The binder, a nanobody, covers a surface where strands, loops and helices meet on a pyridoxamine 5'-phosphate oxidase N-terminal domain-containing protein. The patch mixes aromatic and aliphatic side chains with charged ones.

Target sequence: MPVKRASRKVREPKASRPHMPGYGIPKGKEGLLSWSWAEQRLEKSHNYWISTARPDGTPHTMVVWGLWLDGRFYFSTGQKSRKARNLAANPRCVICSDRAEQAVIVEGVAELVNDHAFRKQFGDLYQKKYDWDMKDFAEPIYVVRPRVAFGLFERKFMGSATRWTFE

Starting design: QVQLQESGGGLVQAGGSLRLSCAASGSIGSMDAMGWYRQAPGKLRELVAAIILWDDTNYADSVKGRFTISRDNAKNTVYLQMNSLKAEDTAVYYCNAQYREGEEIYKYWGQGTQVTVSS

Predicted complex (target, then binder):
């Protein structure tokens, strides 16, 4: 009897053109970047920028380490950090990959991860990616759930500009 | 080549404080992560505190609330402020730094500095 392996259900976001009037962006879908193009950049990025807002609306941007897993971004930071305090007041944030010439920009909503089993998985993958010896990983983990993403590929600039919308 | 120089260790009474410093020198860019490990006689080396990039800190449960790690990137230096010291904090403290060049990850260790807490 076949044993069905449990799989993670990830829906591909809908691709369209970003709204950039006056830049000559084509209206058709020819040249749109694939979502797999974006995911490769998100998976392979070493550093990420996270942008958050202070309570008064002032933007704050900081570099973090993190993991792109199953269509979501995960990172860890202490609850006293500026980014953590900002997210407690306003969970909306932006994640950017570290290579601007092949930029992936993810607008999303951050939440604390409450799954204890996931903490071990996160720690193991984090150790593998960053080779940082963290035996007792106790700091909070956040998940950023994407709402909208953008891809900009410098070599194909106007024709490749892509917007992804998540349900 | 990166070299790490620890300072600030010594003998202190229980309840006292020490501040450890670790200065990085050589051909260095920005360190990705820096931290402190300690090893007591007959025990495995353990993480004490680490700072990743600028403000992502992690602490061993045994030192949380008593120790504070901080980083001065202008001086390429990491500090460990140790308050409310206990006899169990006695160990050799090692600075560790991680640097990335291209796709290669390099780790550097200091020579260690002895911290002894007496009652």
């Amino acid at each position: 009897m076949p044993v069905k392996r449990a799989s993670r259900k990830v829906r591909e976001p809908k691709a369209s053109r970003p709204h950039m009037p006056g830049y000559g962006i084509p209206k058709g879908k020819e040249g749109l970047l694939s979502w797999s193009w974006a995911e490769q950049r998100l998976e392979k990025s070493h550093n990420y920028w996270i942008s958050t807002a202070r309570p008064d609306g002032t933007p704050h941007t900081m570099v973090v380490w993190g993991l792109w897993l199953d269509g979501r971004f995960y990172f860890s930071t202490g609850q006293k950090s500026r980014k953590a305090r900002n997210l407690a007041a306003n969970p909306r944030c932006v994640i950017c990959s570290d290579r601007a010439e092949q930029a992936v920009i993810v607008e999303g909503v951050a939440e604390l991860v409450n799954d204890h089993a996931f903490r071990k998985q996160f720690g193991d993958l984090y150790q593998k990616k960053y080779d940082w010896d963290m035996k007792d990983f106790a700091e909070p983990i956040y998940v950023v759930r994407p709402r909208v993403a953008f891809g900009l590929f410098e070599r194909k600039f106007m024709g490749s500009a892509t917007r992804w919308t998540f349900e | 080549q990166v070299q790490l120089q620890e300072s600030g260790g010594g003998l202190v009474q229980a309840g006292g404080s020490l501040r450890l410093s670790c200065a990085a020198s050589g051909s260095i860019g920005s360190m990705d992560a820096m931290g402190w490990y300690r090893q007591a006689p007959g025990k495995l080396r353990e993480l004490v505190a680490a700072i990743i990039l600028w403000d992502d800190t992690n602490y061993a449960d045994s030192v949380k609330g008593r120790f504070t790690i901080s980083r001065d990137n202008a001086k390429n230096t990491v500090y460990l402020q140790m308050n409310s010291l206990k006899a169990e904090d006695t160990a050799v403290y090692y600075c560790n730094a991680q640097y990335r060049e291209g796709e290669e990850i390099y780790k550097y260790w200091g020579q260690g500095t002895q911290v002894t807490v007496s009652s």

Numbering runs sequentially along each chain and follows no antibody scheme. All structures here are models, and every binding outcome is predicted from them rather than measured.

At the start, the binder's CDR2 lies across target M62 to W65 and W132, and reaches T77, K83 and E139. CDR1 meets target H46, W65 and W132, while CDR3 meets H46, Y130 and D131. Mutations always refer to the binder, and each round is compared with the working design, the best so far.

## Round 1: D55L, D56S, Y59G

Against the target, D55L, D56S and Y59G make for a much worse predicted binder. In the starting design both CDR2 aspartates form salt bridges with target K83, and D56 also hydrogen-bonds to target T77. Y59 only grazes target D136 and E139. The variant cannot be placed reliably. Losing both charges beside K83 is a likely cause, though glycine could also loosen the loop.

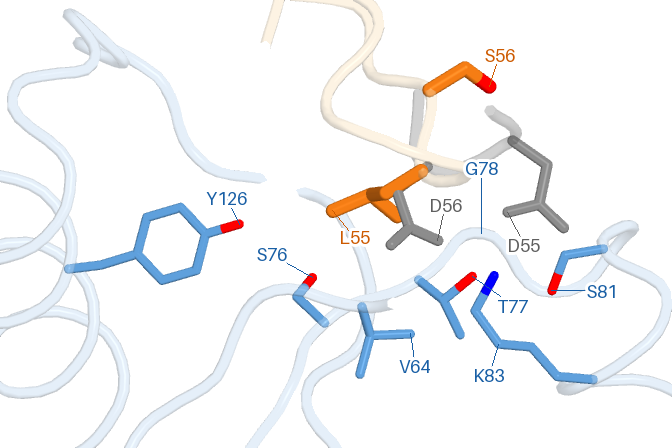
D55L and D56S laid onto the earlier pose near target T77 and K83, with old side chains gray, new ones orange and target residues blue. Throughout, dashed lines are the polar contacts of just the one model drawn; a bond that most other predictions lack is treated as absent in the text.

## Round 2: L53N, D55E, Y59F

The binder bearing L53N, D55E and Y59F is predicted to engage the target far less tightly than the working design does. Its position on the target is uncertain. D55E keeps the charge that faces target K83, and Y59F keeps a ring at the interface's edge. L53N puts a polar amide where leucine rests on target V63, V64 and W65, which makes it the natural suspect, although it is not tested alone.

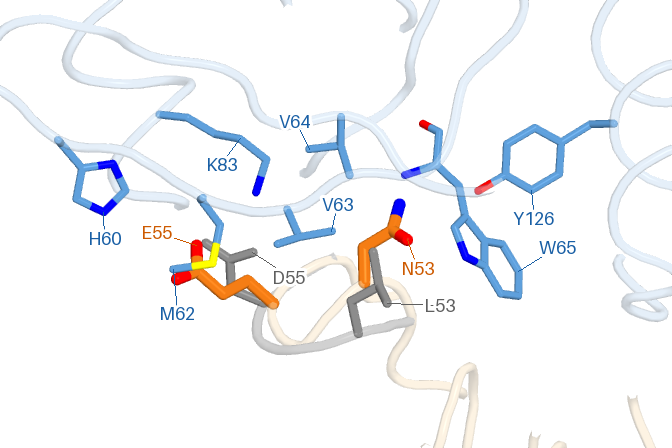
L53N and D55E laid onto the earlier pose, with target V63, V64, W65 and K83.

## Round 3: D32N, Y59F, I105F

Incorporating D32N, Y59F and I105F is expected to reduce affinity. In CDR1, D32 hydrogen-bonds to target H46 and touches W65, and asparagine removes its charge. In CDR3, a bulky ring replaces the isoleucine lying against target D131. Y59F again removes a peripheral hydroxyl. With no dependable model of the complex, the loss cannot be assigned to one mutation.

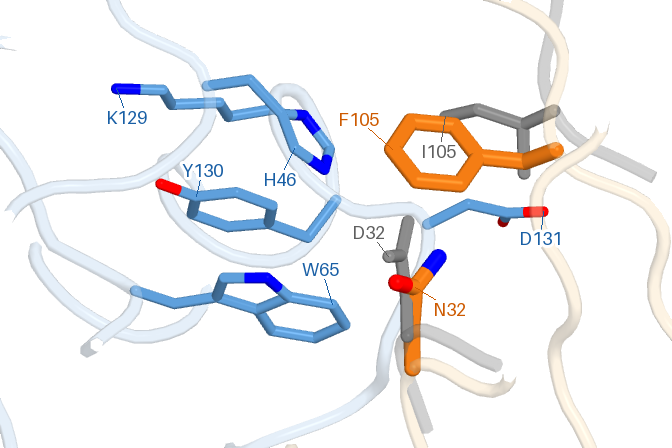
D32N and I105F, with target H46, W65, Y130 and D131.

## Round 4: N58Y

With N58Y in place, the binder plausibly binds about the same, by prediction. The CDR2 asparagine touches only target E139. Tyrosine also reaches target S76, M134 and F137 and hydrogen-bonds to the S76 backbone, but binder D32 loses its hydrogen bond to target H46. Gain and loss may cancel, and the starting design stays.

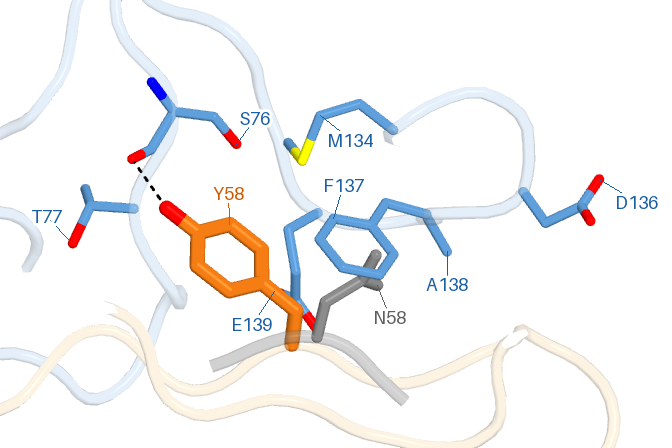
N58Y, with target S76, M134, F137 and E139.

## Round 5: D32E, D56N, N96Y

D32E, D56N and N96Y together make for a better predicted binder. The longer E32 keeps the hydrogen bond to target H46 and now lies against both H46 and W65. N56 gives up the salt bridge to target K83, stays against T77 and moves its hydrogen bond to the S76 backbone. In CDR3, Y96 rests on target W132, which asparagine hardly reached. Fuller coverage of the target's rings may explain the gain, and all three mutations enter the working design.

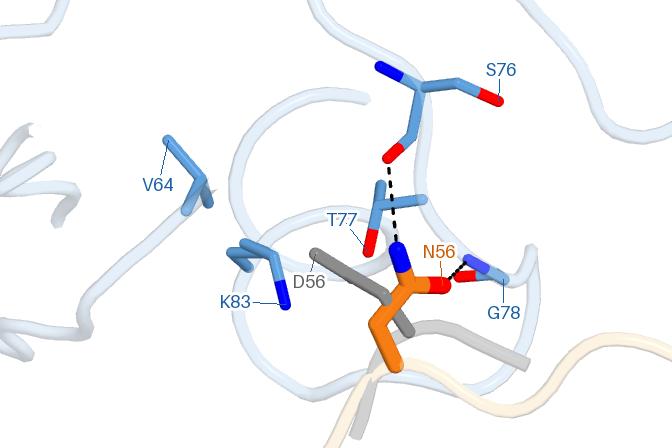
D56N, with target S76, T77 and K83.

## Round 6: E32I, W54F, I105V

A binder carrying E32I, W54F and I105V is predicted to hold the target much less tightly than the working design. No trustworthy pose emerges. Isoleucine cannot make the hydrogen bond from E32 to target H46, which may matter most. The other mutations shrink W54, here just brushing target M62, and I105, here against target Y130.

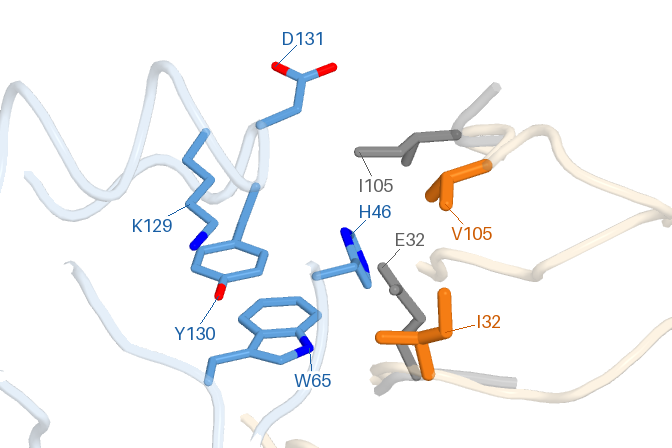
E32I and I105V, with target H46, W65, Y130 and D131.

## Round 7: L53G

Introducing L53G lowers predicted affinity. Leucine covers target V63, V64 and W65, whereas glycine makes no lasting contact. Binder N58 and the backbone of Y59 pick up contacts with target E139, evidently too little to compensate. This isolated mutation suggests that the hydrophobic stretch needs a side chain to cover it.

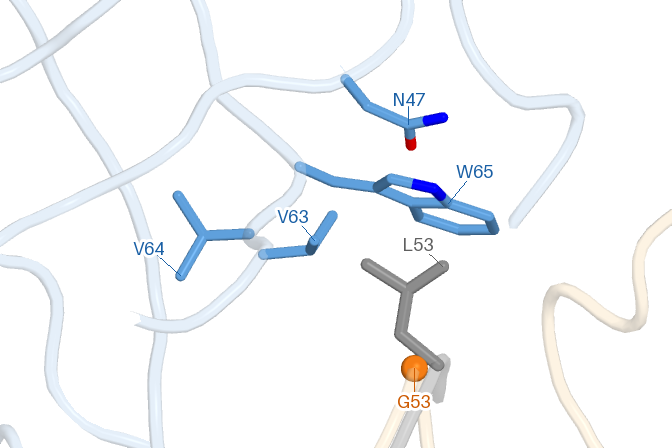
L53G, with target N47, V63, V64 and W65.

## Round 8: N58F

With N58F, modeled binding is about the same. Asparagine here touches target F137, and phenylalanine adds S76 and E139. Binder N56 trades its hydrogen bond to the target S76 backbone for bonds to T77, K83 and the V63 backbone, while binder I105 leaves target Y130. Like tyrosine, this ring fits without a clear benefit, and it is not kept.

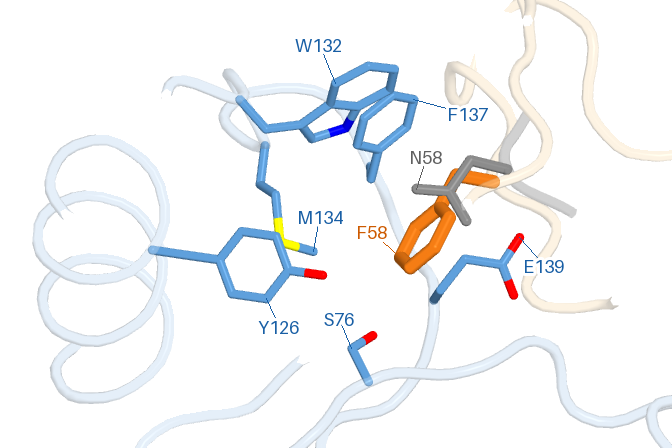
N58F, with target S76, F137 and E139.

## Round 9: I52G

Against the target, I52G makes for a far worse binder in the prediction. This CDR2 isoleucine touches both target W65 and W132, and without it the binder finds no reliable placement. Glycine probably leaves a hole between the tryptophans and may also make the loop too flexible.

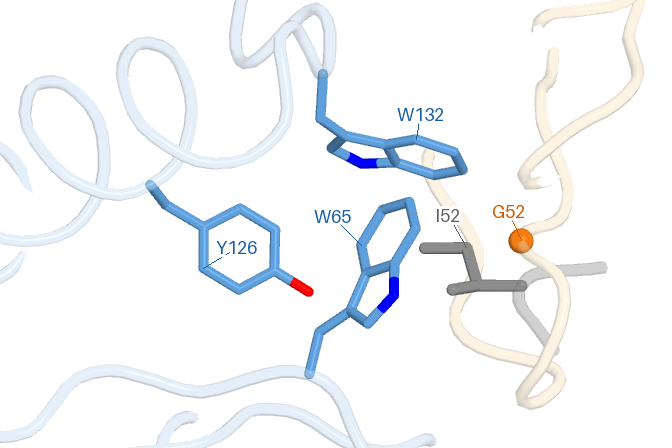
I52G, with target W65, Y126 and W132.

## Round 10: T57R

The binder bearing T57R is expected to engage the target about as tightly as the working design. Threonine at this CDR2 position skims target G78 and E139. Arginine skims only E139 and forms no salt bridge despite the opposite charge. Threonine stays.

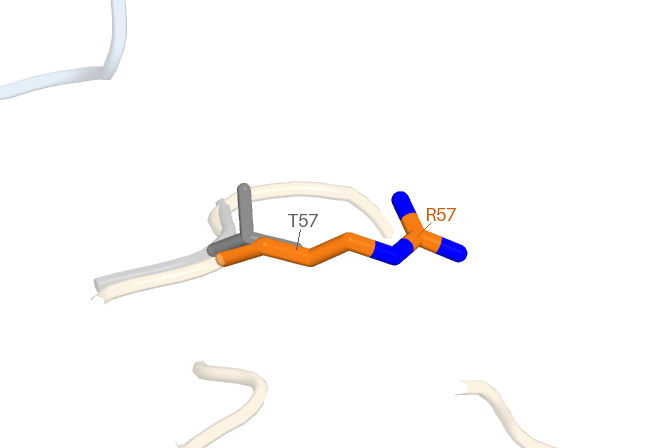
T57R, with no target residue close enough to be drawn.

## Round 11: Q98R

Incorporating Q98R leaves predicted affinity essentially unaltered. In CDR3, Q98 hydrogen-bonds to the backbone of target Y130. Arginine keeps that bond, adds one to the D131 backbone and leans on W65. However, binder R100 loses its hydrogen bond to target H46, binder I105 leaves Y130, and N56 switches partners as in round 8. The exchange looks roughly even, and glutamine stays.

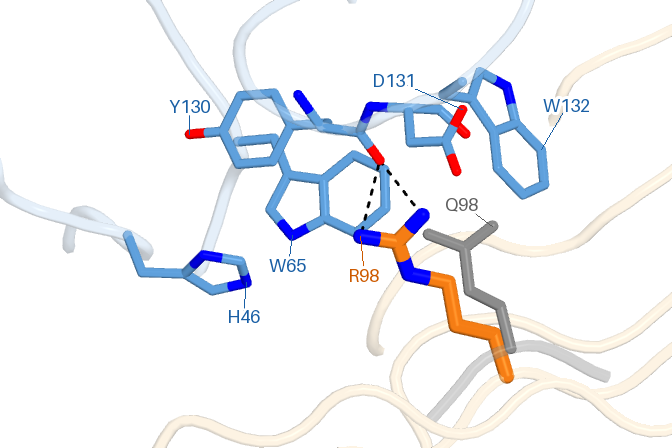
Q98R, with target H46, W65, Y130 and D131.

## Round 12: T57E

With T57E in place, the binder is predicted to bind better. Glutamate has only a faint contact with target E139, itself an acid, and loses threonine's slight touch on G78. The contacts do not explain the gain. T57E joins the working design.

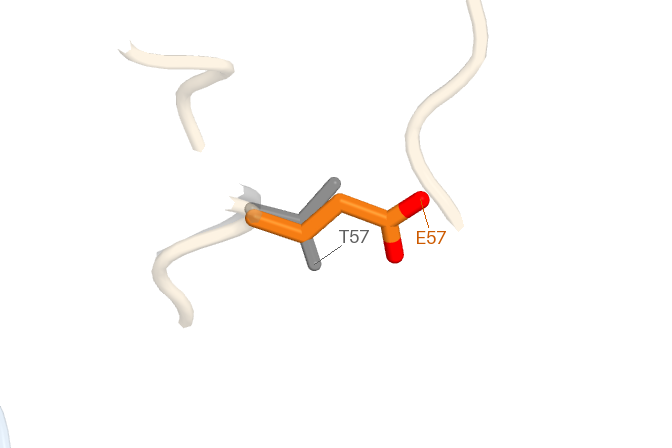
T57E, with no target residue near enough to appear.

## Round 13: E32Y, D55L, E57N

E32Y, D55L and E57N make for a much worse modeled binder. Tyrosine replaces the acid bonded to target H46. Leucine might suit the contact D55 makes with target M62, but cannot keep its salt bridge to K83. Asparagine removes the newly adopted charge at 57. The variant has no credible pose, and any of these losses could contribute.

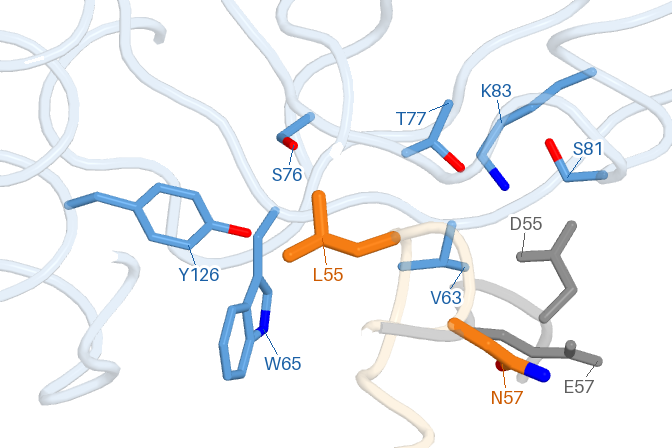
D55L and E57N laid onto the earlier pose, with target V63, T77 and K83.

## Round 14: A33L, W54E, N58F

The binder bearing A33L, W54E and N58F is predicted to engage the target more tightly than the working design. In CDR1, alanine touches only target W132, while leucine spans W65 and W132. E54 keeps tryptophan's contact with target M62 but not V63. F58 adds target S76 and W132 to asparagine's contacts with F137 and E139.

The binder's framework joins in, with Y37 hydrogen-bonding to target W132 and L47 resting against it. Binder N56 gains a bond to the target V63 backbone, losing those to the S76 and G78 backbones and its close fit against T77. Better enclosure of W132 may explain the gain. N58F alone was neutral in an earlier design, so credit stays with the combination, which becomes the working design.

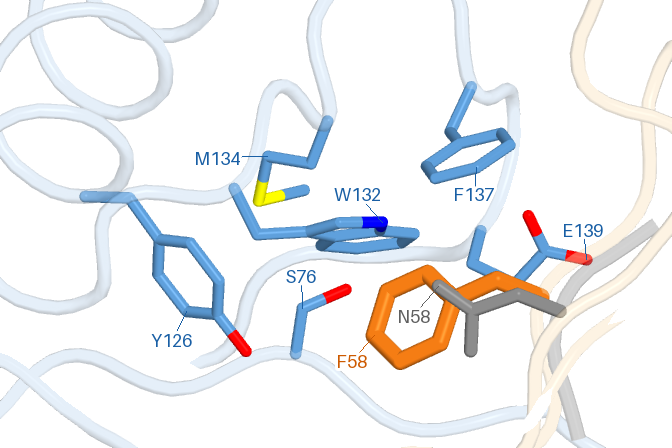
N58F, with target S76, W132, F137 and E139.

## Round 15: D55Q, F58T, R100L

Incorporating D55Q, F58T and R100L is expected to reduce affinity. The binder shifts on the target. Q55 loses the salt bridge to target K83 and the contact with M62, instead touching V64, W65 and T77 and hydrogen-bonding to W65, S76, T77 and G78, largely through the target's backbone. T58 scarcely reaches target W132 and F137, and L100 touches target H46 without arginine's hydrogen bond.

Binder E32 gains hydrogen bonds to target N47 and W65, and the E54 backbone gains one to K83. Binder Y37 loses its bond to target W132, and N56 its bonds to V63 and T77. The new polar contacts apparently do not repay the lost salt bridge and aromatic packing.

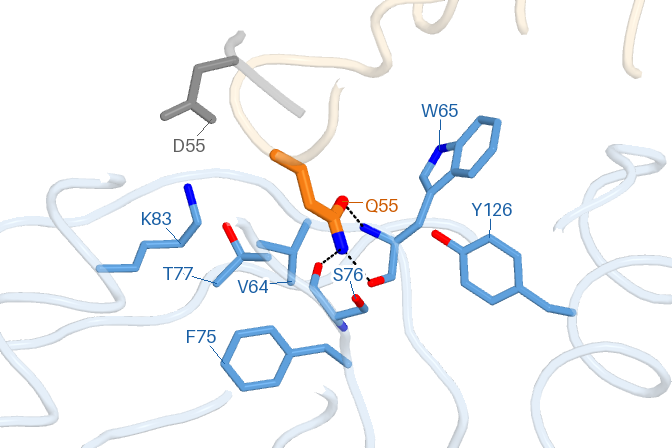
D55Q, with the old binder laid onto the new pose near target W65, S76, T77 and K83.

## What the target wants

The best design is that of round 14, carrying D32E, A33L, W54E, D56N, T57E, N58F and N96Y. It is predicted to bind far better than the start, and its interface is modeled with confidence.

Final sequence: QVQLQESGGGLVQAGGSLRLSCAASGSIGSMELMGWYRQAPGKLRELVAAIILEDNEFYADSVKGRFTISRDNAKNTVYLQMNSLKAEDTAVYYCYAQYREGEEIYKYWGQGTQVTVSS

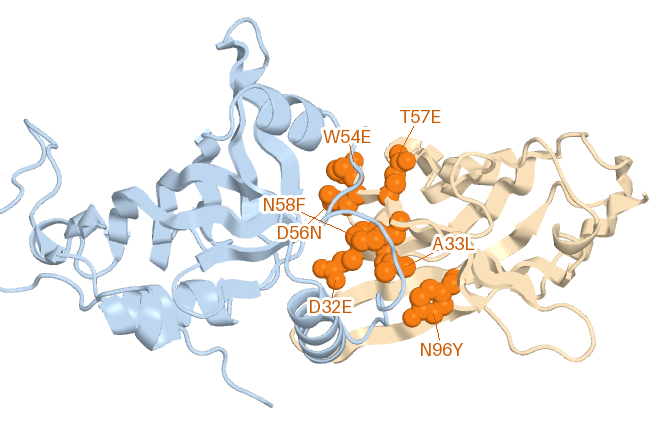
The whole final complex, with the target pale blue, the binder pale orange and side chains that differ from the start as orange spheres.

The predictions favor a hydrophobic center over target V63, V64, W65 and W132. Binder I52 and L53 have the clearest support, since replacing either with glycine alone weakens predicted binding. L33, L47, A50 and F58 extend the cover of W132, and Y37 hydrogen-bonds to it, though an aromatic ring at 58 brings no clear gain by itself.

Around that center, the predictions favor an acid at binder 32 for target H46, aspartate at 55 for K83, and a hydrogen-bonding side chain at 56, which need not be charged. The best design also pairs binder R100 with target H46, Q98 with the Y130 backbone, K107 with D131 and K64 with E139. Glutamate is favored at 57 for reasons the contacts do not reveal.

The models argue against stripping the side chains at 52 or 53. Every variant that removes the acid at 32 or replaces D55 also fares worse, although always alongside other mutations. Extra contacts alone are a poor guide, as they often come with losses elsewhere on the interface.